Q: An arginine sits in a loop near the start of the target, a DUF4262 domain-containing protein from Gordonia, just ahead of a helix bearing two aspartates. A minibinder is modelled against this site.

The target reads: MCEWDPRCSGSDDLVGHALALIAAGSWAVTGVYGDDSAPAIAYTTGLTELGRPELVITGVAPEHAGPVLNEAAALIVARPDFGAGSTLADLSSAPGSDFTAIDVIDMSPLRVTALLFGRGFQAVQLVWSDMSHRLPWDRGYALAPDDQPLLGIAMNAA

The starting binder reads: SPLTVEEAFELAKKEAEKAAKKYKTEVLLGKYKEGNERVFVIVYRDKKTGRLKIAKTIRAPLQ

Backbone model:
């Protein structure tokens, strides 16, 4: 943290840049690369000011997740009923992939969002499908649970 | 001549105090790097619209 050193570039630069984007009527996208202990995560900060939930993707490298989040954010700004259970398909940034939203319960990874909004925001995770269009809670899902950690309660596993 | 980063920071703090008095609201001071510049943004919540707006942006070269 280097908030009192005007020459230092650190995590507070992410907060400052997000603030500038929000004040211009937009949103920021923050990406955290995965390592041996945790998969990648990417999320928005600022959709709250536009009256929409923040968006989160896990298990996708930031350079791929960022364009998806930006495209999805633009779509949900125009779609005020978007929330848990909603779907997005055939995004230009992720052709052939389906996404289903679930409510985020574990807000802890959304650090920039929490620094700007405290507990005053909602978020949904865009859960991506496998090659056969199955979600983590479907029978026959092709990936391991740790490949896409869920930050909330899975849809009803039938 | 251009401001140093330290001079720009001091100016940004003064501008934030000015904005707080002018808009009668709490003001946020953000900083970030953009290219070879340090950027300071002064942001307030506009009471008419309820939205965050930029009061001022101050830039200084990092070199």
């Amino acid at each position: 943290m280097c908030e009192w050193d005007p020459r230092c570039s650190g995590s507070d630069d992410l907060v400052g840049h997000a603030l500038a984007l929000i004040a211009a009527g937009s949103w920021a996208v923050t990406g955290v690369y995965g390592d041996d202990s945790a998969p990648a995560i990417a999320y928005t900060t600022g959709l709250t000011e536009l009256g929409r939930p923040e968006l989160v993707i896990t298990g996708v490298a930031p350079e791929h997740a960022g364009p998806v989040l930006n495209e999805a954010a633009a779509l949900i700004v125009a779609r005020p009923d978007f929330g848990a259970g909603s779907t997005l398909a055939d995004l230009s940034s992720a052709p052939g992939s389906d996404f289903t939203a679930i409510d985020v319960i574990d807000m802890s990874p959304l650090r920039v969002t929490a620094l700007l909004f405290g507990r005053g925001f909602q978020a949904v995770q865009l859960v991506w499908s496998d090659m056969s269009h199955r979600l983590p809670w479907d029978r026959g899902y092709a990936l391991a649970p740790d490949d896409q950690p869920l930050l909330g309660i899975a849809m009803n596993a039938a | 001549s251009p401001l140093t980063v330290e001079e720009a920071f001091e100016l940004a703090k003064k501008e934030a105090e000015k904005a707080a008095k002018k808009y009668k609201t709490e003001v946020l001071l953000g900083k970030y790097k953009e290219g070879n510049e340090r950027v300071f943004v002064i942001v307030y919540r506009d009471k008419k619209t309820g939205r965050l707006k930029i009061a001022k942006t101050i830039r200084a070269p990092l070199q």

What kind of evidence is there?

A: Every structure and outcome here is computed, and none is measured. Each variant is compared with the incumbent, the best design so far.

Q: The binder's A20, in helix 1, has no steady contact with the target. Is the mutation A20L predicted to harm or help the complex?

A: To help, and this variant becomes the incumbent. L20 makes no steady contact either, so the interface does not explain the gain. Leucine may improve packing within the binder.

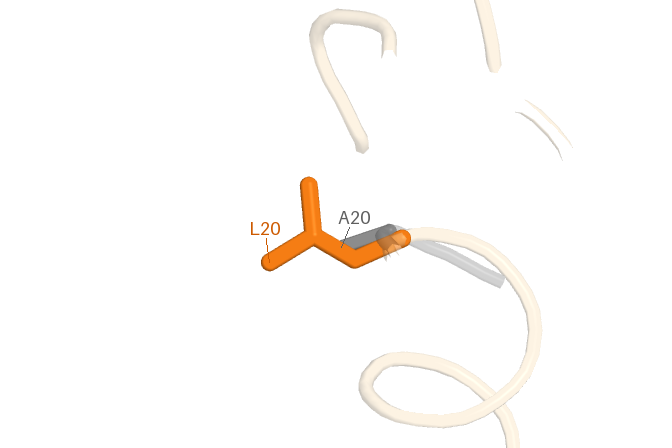
A20L is shown with no target residue close enough to draw; close-ups have the old side chain in gray, the new in orange and target residues in blue. The close-ups each come from a single predicted structure, whose polar contacts are dashed; a bond that most other predictions lack is treated as absent in the text.

Q: The binder's loop residue T49 also lacks a steady contact. With T49S, would the modelled binder hold on more firmly?

A: No, about as firmly as before, so T49 stays. Serine keeps the hydroxyl and likewise does not engage the target.

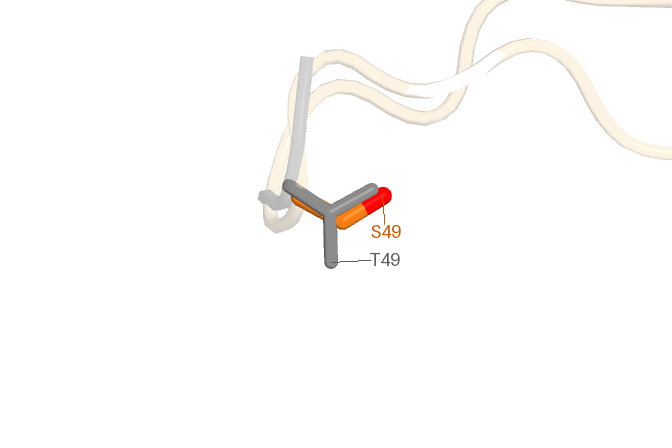
T49S is shown, with no target residue within drawing range.

Q: F9, in the binder's helix 1, rests against the target's P6. Suppose I claim that F9K would impair recognition. True?

A: True, recognition is predicted to suffer. K9 only grazes the target's W4. The binder also loses V5's packing and E6's salt bridge with target R7, and K31's hydrogen bond to the target's C8 backbone. An aromatic face against proline probably steadies this whole loop, which a flexible lysine does poorly.

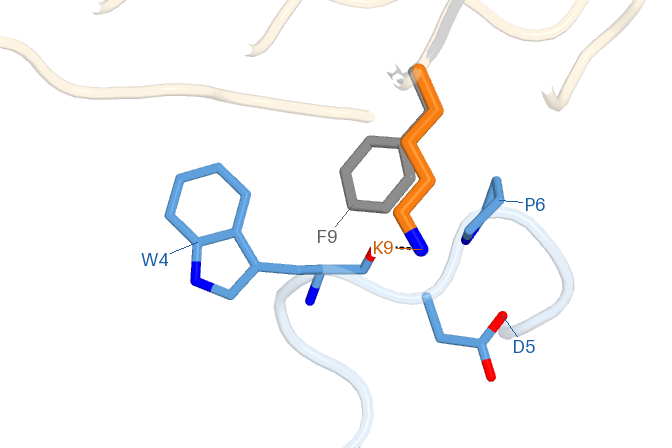
F9K is shown with target W4, D5 and P6.

Q: I58, in the binder's strand 3, has no lasting target contact. Is the expected effect of I58V on affinity positive, negative or null?

A: Null, and I58 stays. Valine makes no contact either, and its similar branched shape probably suits the strand equally well.

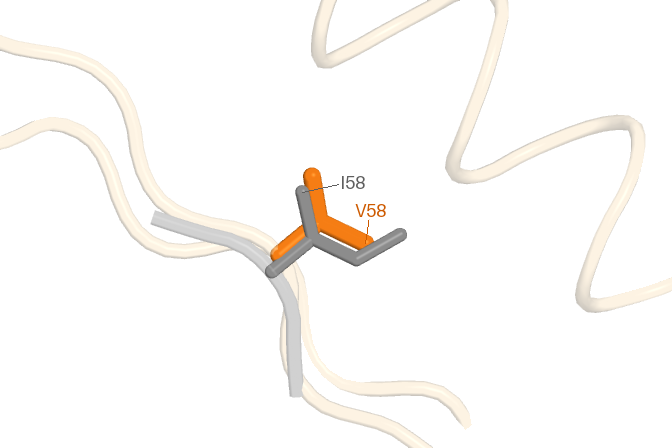
I58V is shown, with no target residue near enough to appear.

Q: Y32, in the binder's strand 1, lies against the target's D13, G16, H17 and A20. Is Y32Q harmful or helpful in the model?

A: Very harmful: no reliable binding pose emerges. Glycine and alanine leave a shallow patch on the target helix, which a broad ring can probably cover better than a slim, polar glutamine.

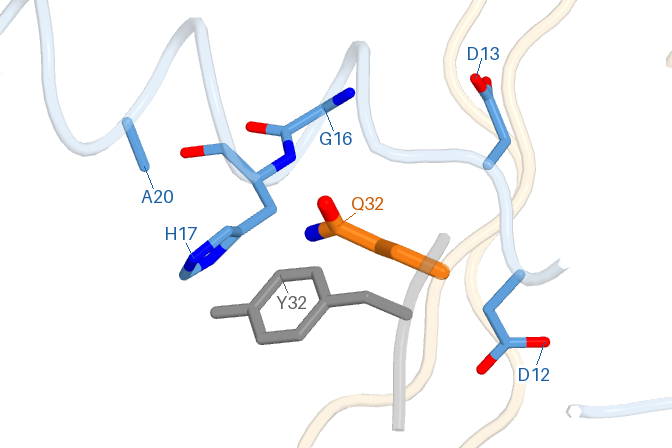
Y32Q is shown with target D12, D13, G16, H17 and A20.

Q: The binder's loop residue L62 hydrogen-bonds through its backbone to the target's R7. Would L62Y give a firmer predicted hold?

A: No, much the same, so L62 stays. Y62 packs against R7 and hydrogen-bonds to its backbone, but the added contact brings no clear benefit.

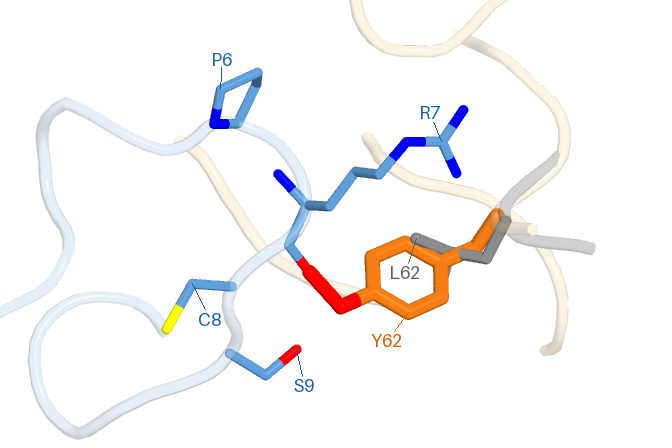
L62Y is shown with target P6, R7, C8 and S9.

Q: I54, in the binder's strand 3, packs against the target's A23. Is it true that I54T would impair recognition?

A: Not true; predicted recognition improves, and I54T joins A20L in the incumbent. T54 only brushes A23, so the contacts do not account for the gain. Perhaps a smaller, more polar residue fits here while keeping the branching that strands favor.

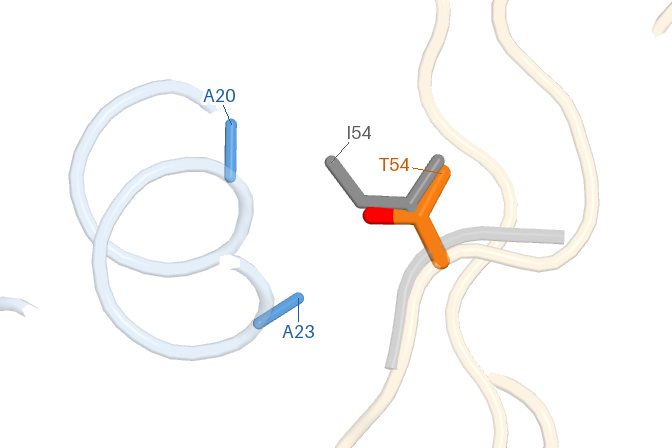
I54T is shown with target A20 and A23.

Q: The binder's T49, with no steady target contact, is mutated to serine on this new incumbent. Is the computed effect on affinity positive, negative or null?

A: Null again, and T49 remains. S49 still forms no steady contact, so threonine's methyl seems to matter little.

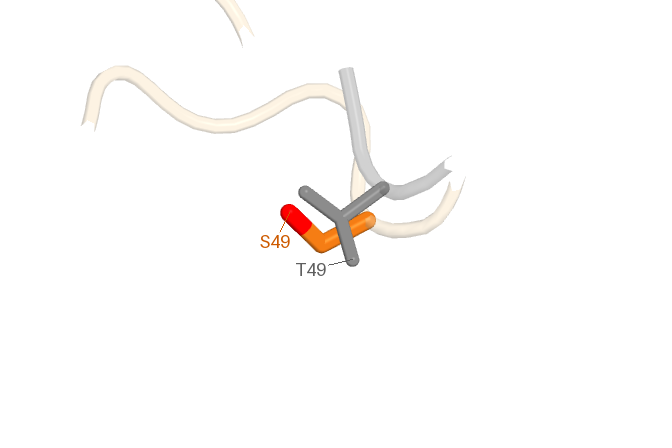
T49S is shown on the updated binder, with no target residue in range.

Q: V5, in the binder's helix 1, sits against the target's P6 and R7. Should V5R be expected to harm or help?

A: To harm, severely. R5 hardly reaches P6. Binder E6 loses its salt bridge with R7, and binder R38 loses its hydrogen bonds to the target's R7 backbone and S9. A long, positive side chain beside the target's own arginine probably disturbs a fit that compact valine allows.

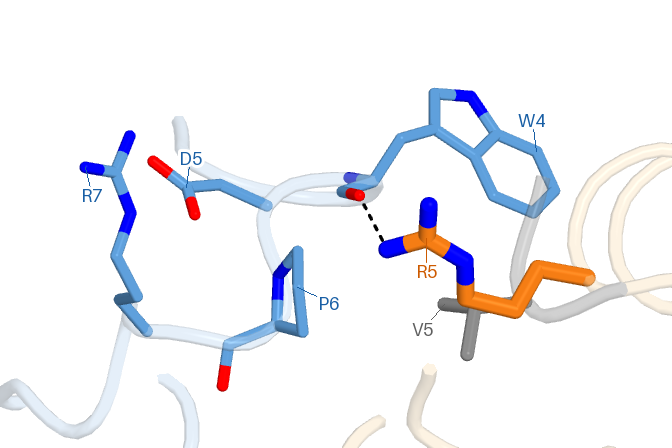
V5R is shown with target W4, D5, P6 and R7.

Q: K31, in the binder's strand 1, forms salt bridges with the target's D12 and D13 and hydrogen-bonds to its C8 backbone. With K31E, would the predicted grip be firmer?

A: No, far weaker. E31 merely skims D12, D13 and G16. Binder V5 loses its packing on R7, and binder R38 its bonds to the R7 backbone and S9. Placing a negative charge beside the aspartates likely turns attraction into repulsion.

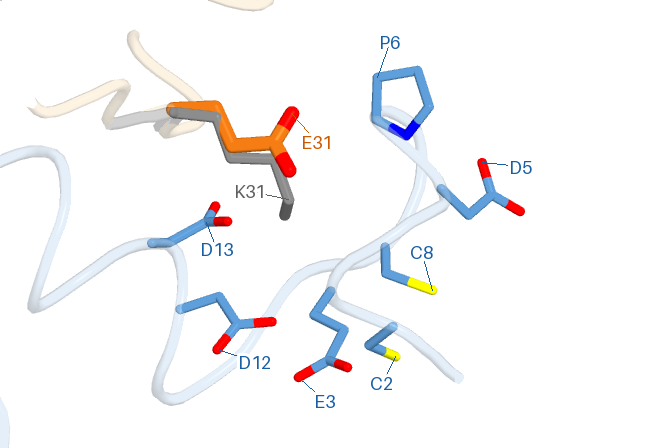
K31E is shown with target C2, E3, D5, P6, C8, D12 and D13.

Q: R51, in the binder's strand 3, only lightly touches the target's E49 and L50. R51D would impair recognition: true?

A: True, according to the prediction. D51 has no steady contact. Even a loosely placed arginine may benefit from the negative charge of E49, which aspartate would repel.

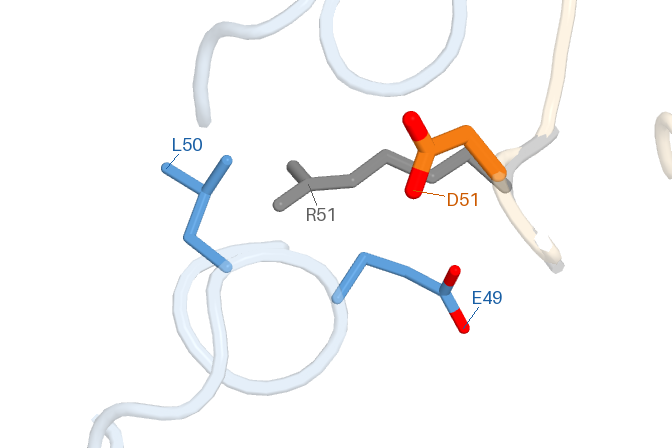
R51D is shown with target E49 and L50.

Q: Back at the binder's Y32, which covers target D13, G16, H17 and A20, is the predicted effect of Y32H on affinity positive, negative or null?

A: Strongly negative, with no dependable pose. A ring alone is evidently not enough. Histidine is smaller and more polar, so like glutamine it probably cannot supply tyrosine's broad packing surface.

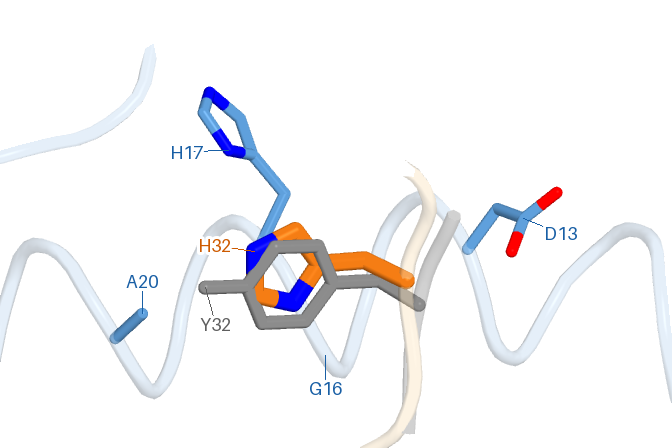
Y32H is shown with target D13, G16, H17 and A20.

Q: R45, in the binder's strand 2, makes a salt bridge with the target's E49. Is R45P modelled as harmful or helpful?

A: Harmful by a wide margin, and the complex cannot be placed with confidence. Proline removes the charge and lacks the backbone NH used in strand pairing, so it may damage the sheet as well.

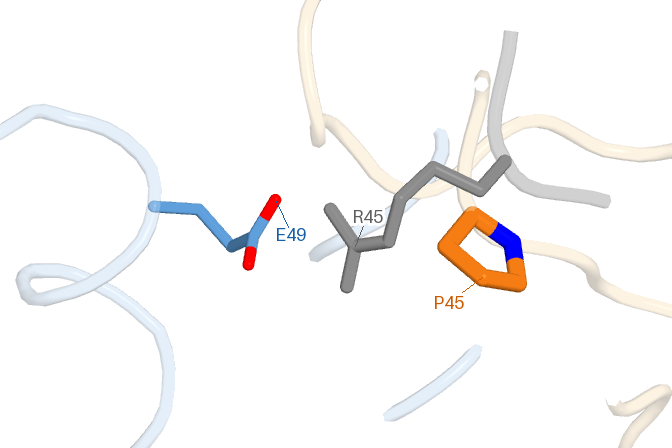
R45P is shown with target E49.

Q: If that same R45, paired with target E49, undergoes R45Q instead, would the binder be expected to hold more firmly?

A: No, less firmly, though the loss is milder than with proline. Q45 has no steady contact, and a new backbone hydrogen bond from binder L52 to E49 does not make up for it. This suggests that the salt bridge matters in itself and that proline carries an extra structural cost.

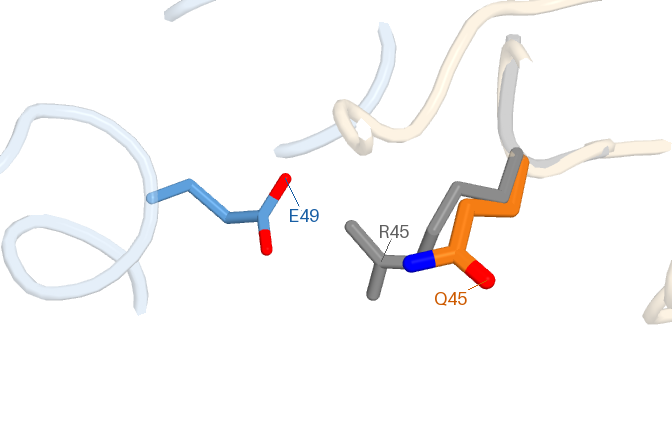
R45Q is shown with target E49.

Q: Take the binder's K31 again, with its bonds to target C8, D12 and D13. Is it true that K31D would impair recognition?

A: True, the predicted damage is large, and no convincing pose is found. Like glutamate, aspartate presumably brings a repelling charge to an acidic patch.

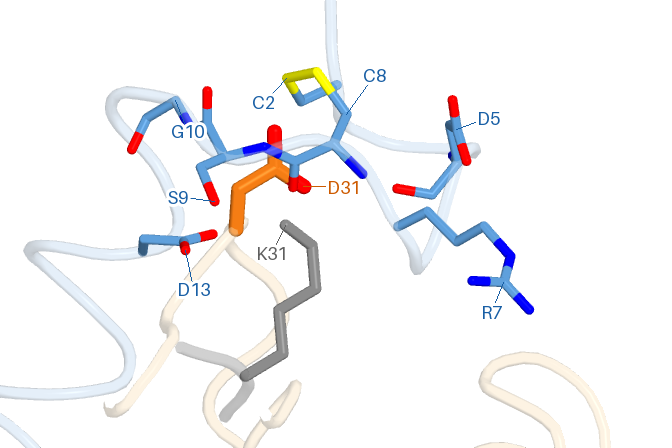
K31D, laid onto the earlier design's pose, is shown with target C2, D5, R7, C8, S9, G10 and D13.

Q: K31F puts an uncharged ring in place of the lysine that engages those same residues. Is its computed effect on affinity positive, negative or null?

A: Sharply negative, again without a trustworthy pose. Repulsion therefore cannot be the whole explanation at this position. Glutamate, aspartate and phenylalanine all lack lysine's positive, hydrogen-donating tip, which is probably what the site needs.

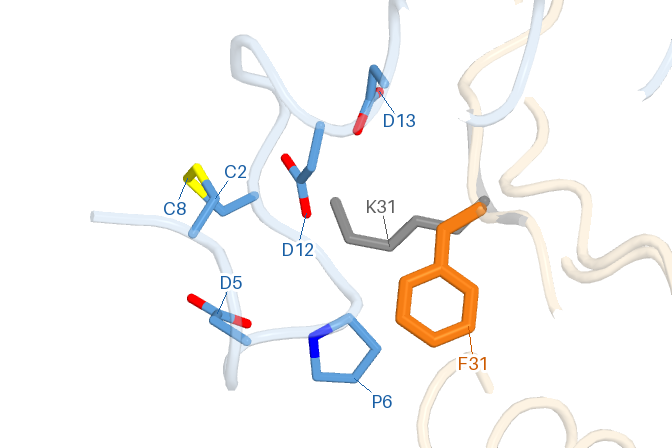
K31F, laid onto the earlier design's pose, is shown with target C2, D5, P6, C8, D12 and D13.

Q: The binder's A16, in helix 1, makes no steady target contact. Is A16K predicted to harm or help?

A: To help, and the mutation is kept. K16 has no steady contact either, so the cause is uncertain. Added positive charge may suit this acidic target, or the lysine may stabilize the binder itself.

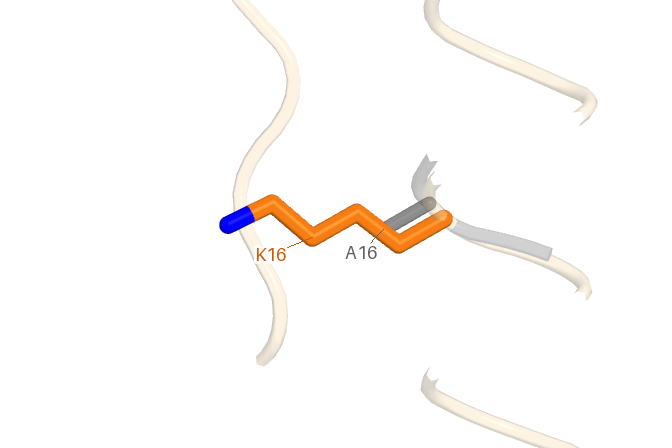
A16K is shown, with no target residue close enough to draw.

Q: Which design comes out best overall?

A: The one carrying A16K, A20L and I54T. It is predicted to bind far better than the start, with a confidently modelled interface, although none of the three new side chains makes a steady target contact.

Its sequence is: SPLTVEEAFELAKKEKEKALKKYKTEVLLGKYKEGNERVFVIVYRDKKTGRLKTAKTIRAPLQ

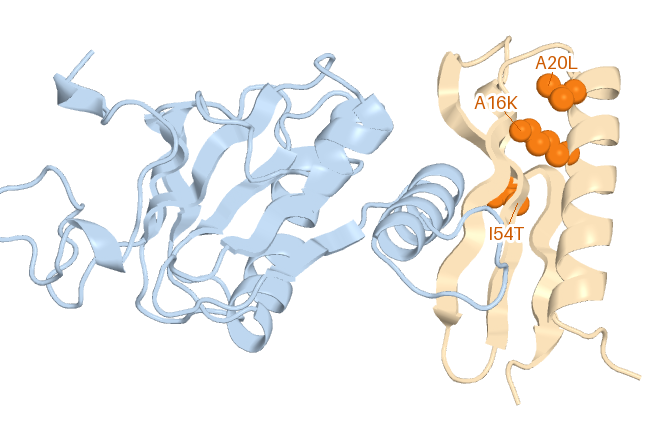
The whole final complex has the target in pale blue, the binder in pale orange and the side chains that differ from the start as orange spheres.

Q: What does this target want from a binder?

A: The predictions favor positive side chains facing its acidic residues: binder K31 at target D12 and D13, and binder R45, with R51 nearby, at target E49. They favor a broad aromatic, Y32, over the target's G16 and A20, and compact V5 with aromatic F9 against the target's P6.

Other contacts persist but are not tested by mutation. Binder R38 pairs with D13 and hydrogen-bonds along the target's loop, while binder E6 pairs with R7. Binder L28, V41, V43 and L52 provide nonpolar packing along target L19, A20, A23 and I22.

The predictions argue against acids at binder positions 31 and 51, phenylalanine at 31, smaller polar residues at 32, long positive residues at 5 and 9, and proline or glutamine at 45. With the main contacts preserved, the modelled gains come from positions at the edge of the interface or away from it.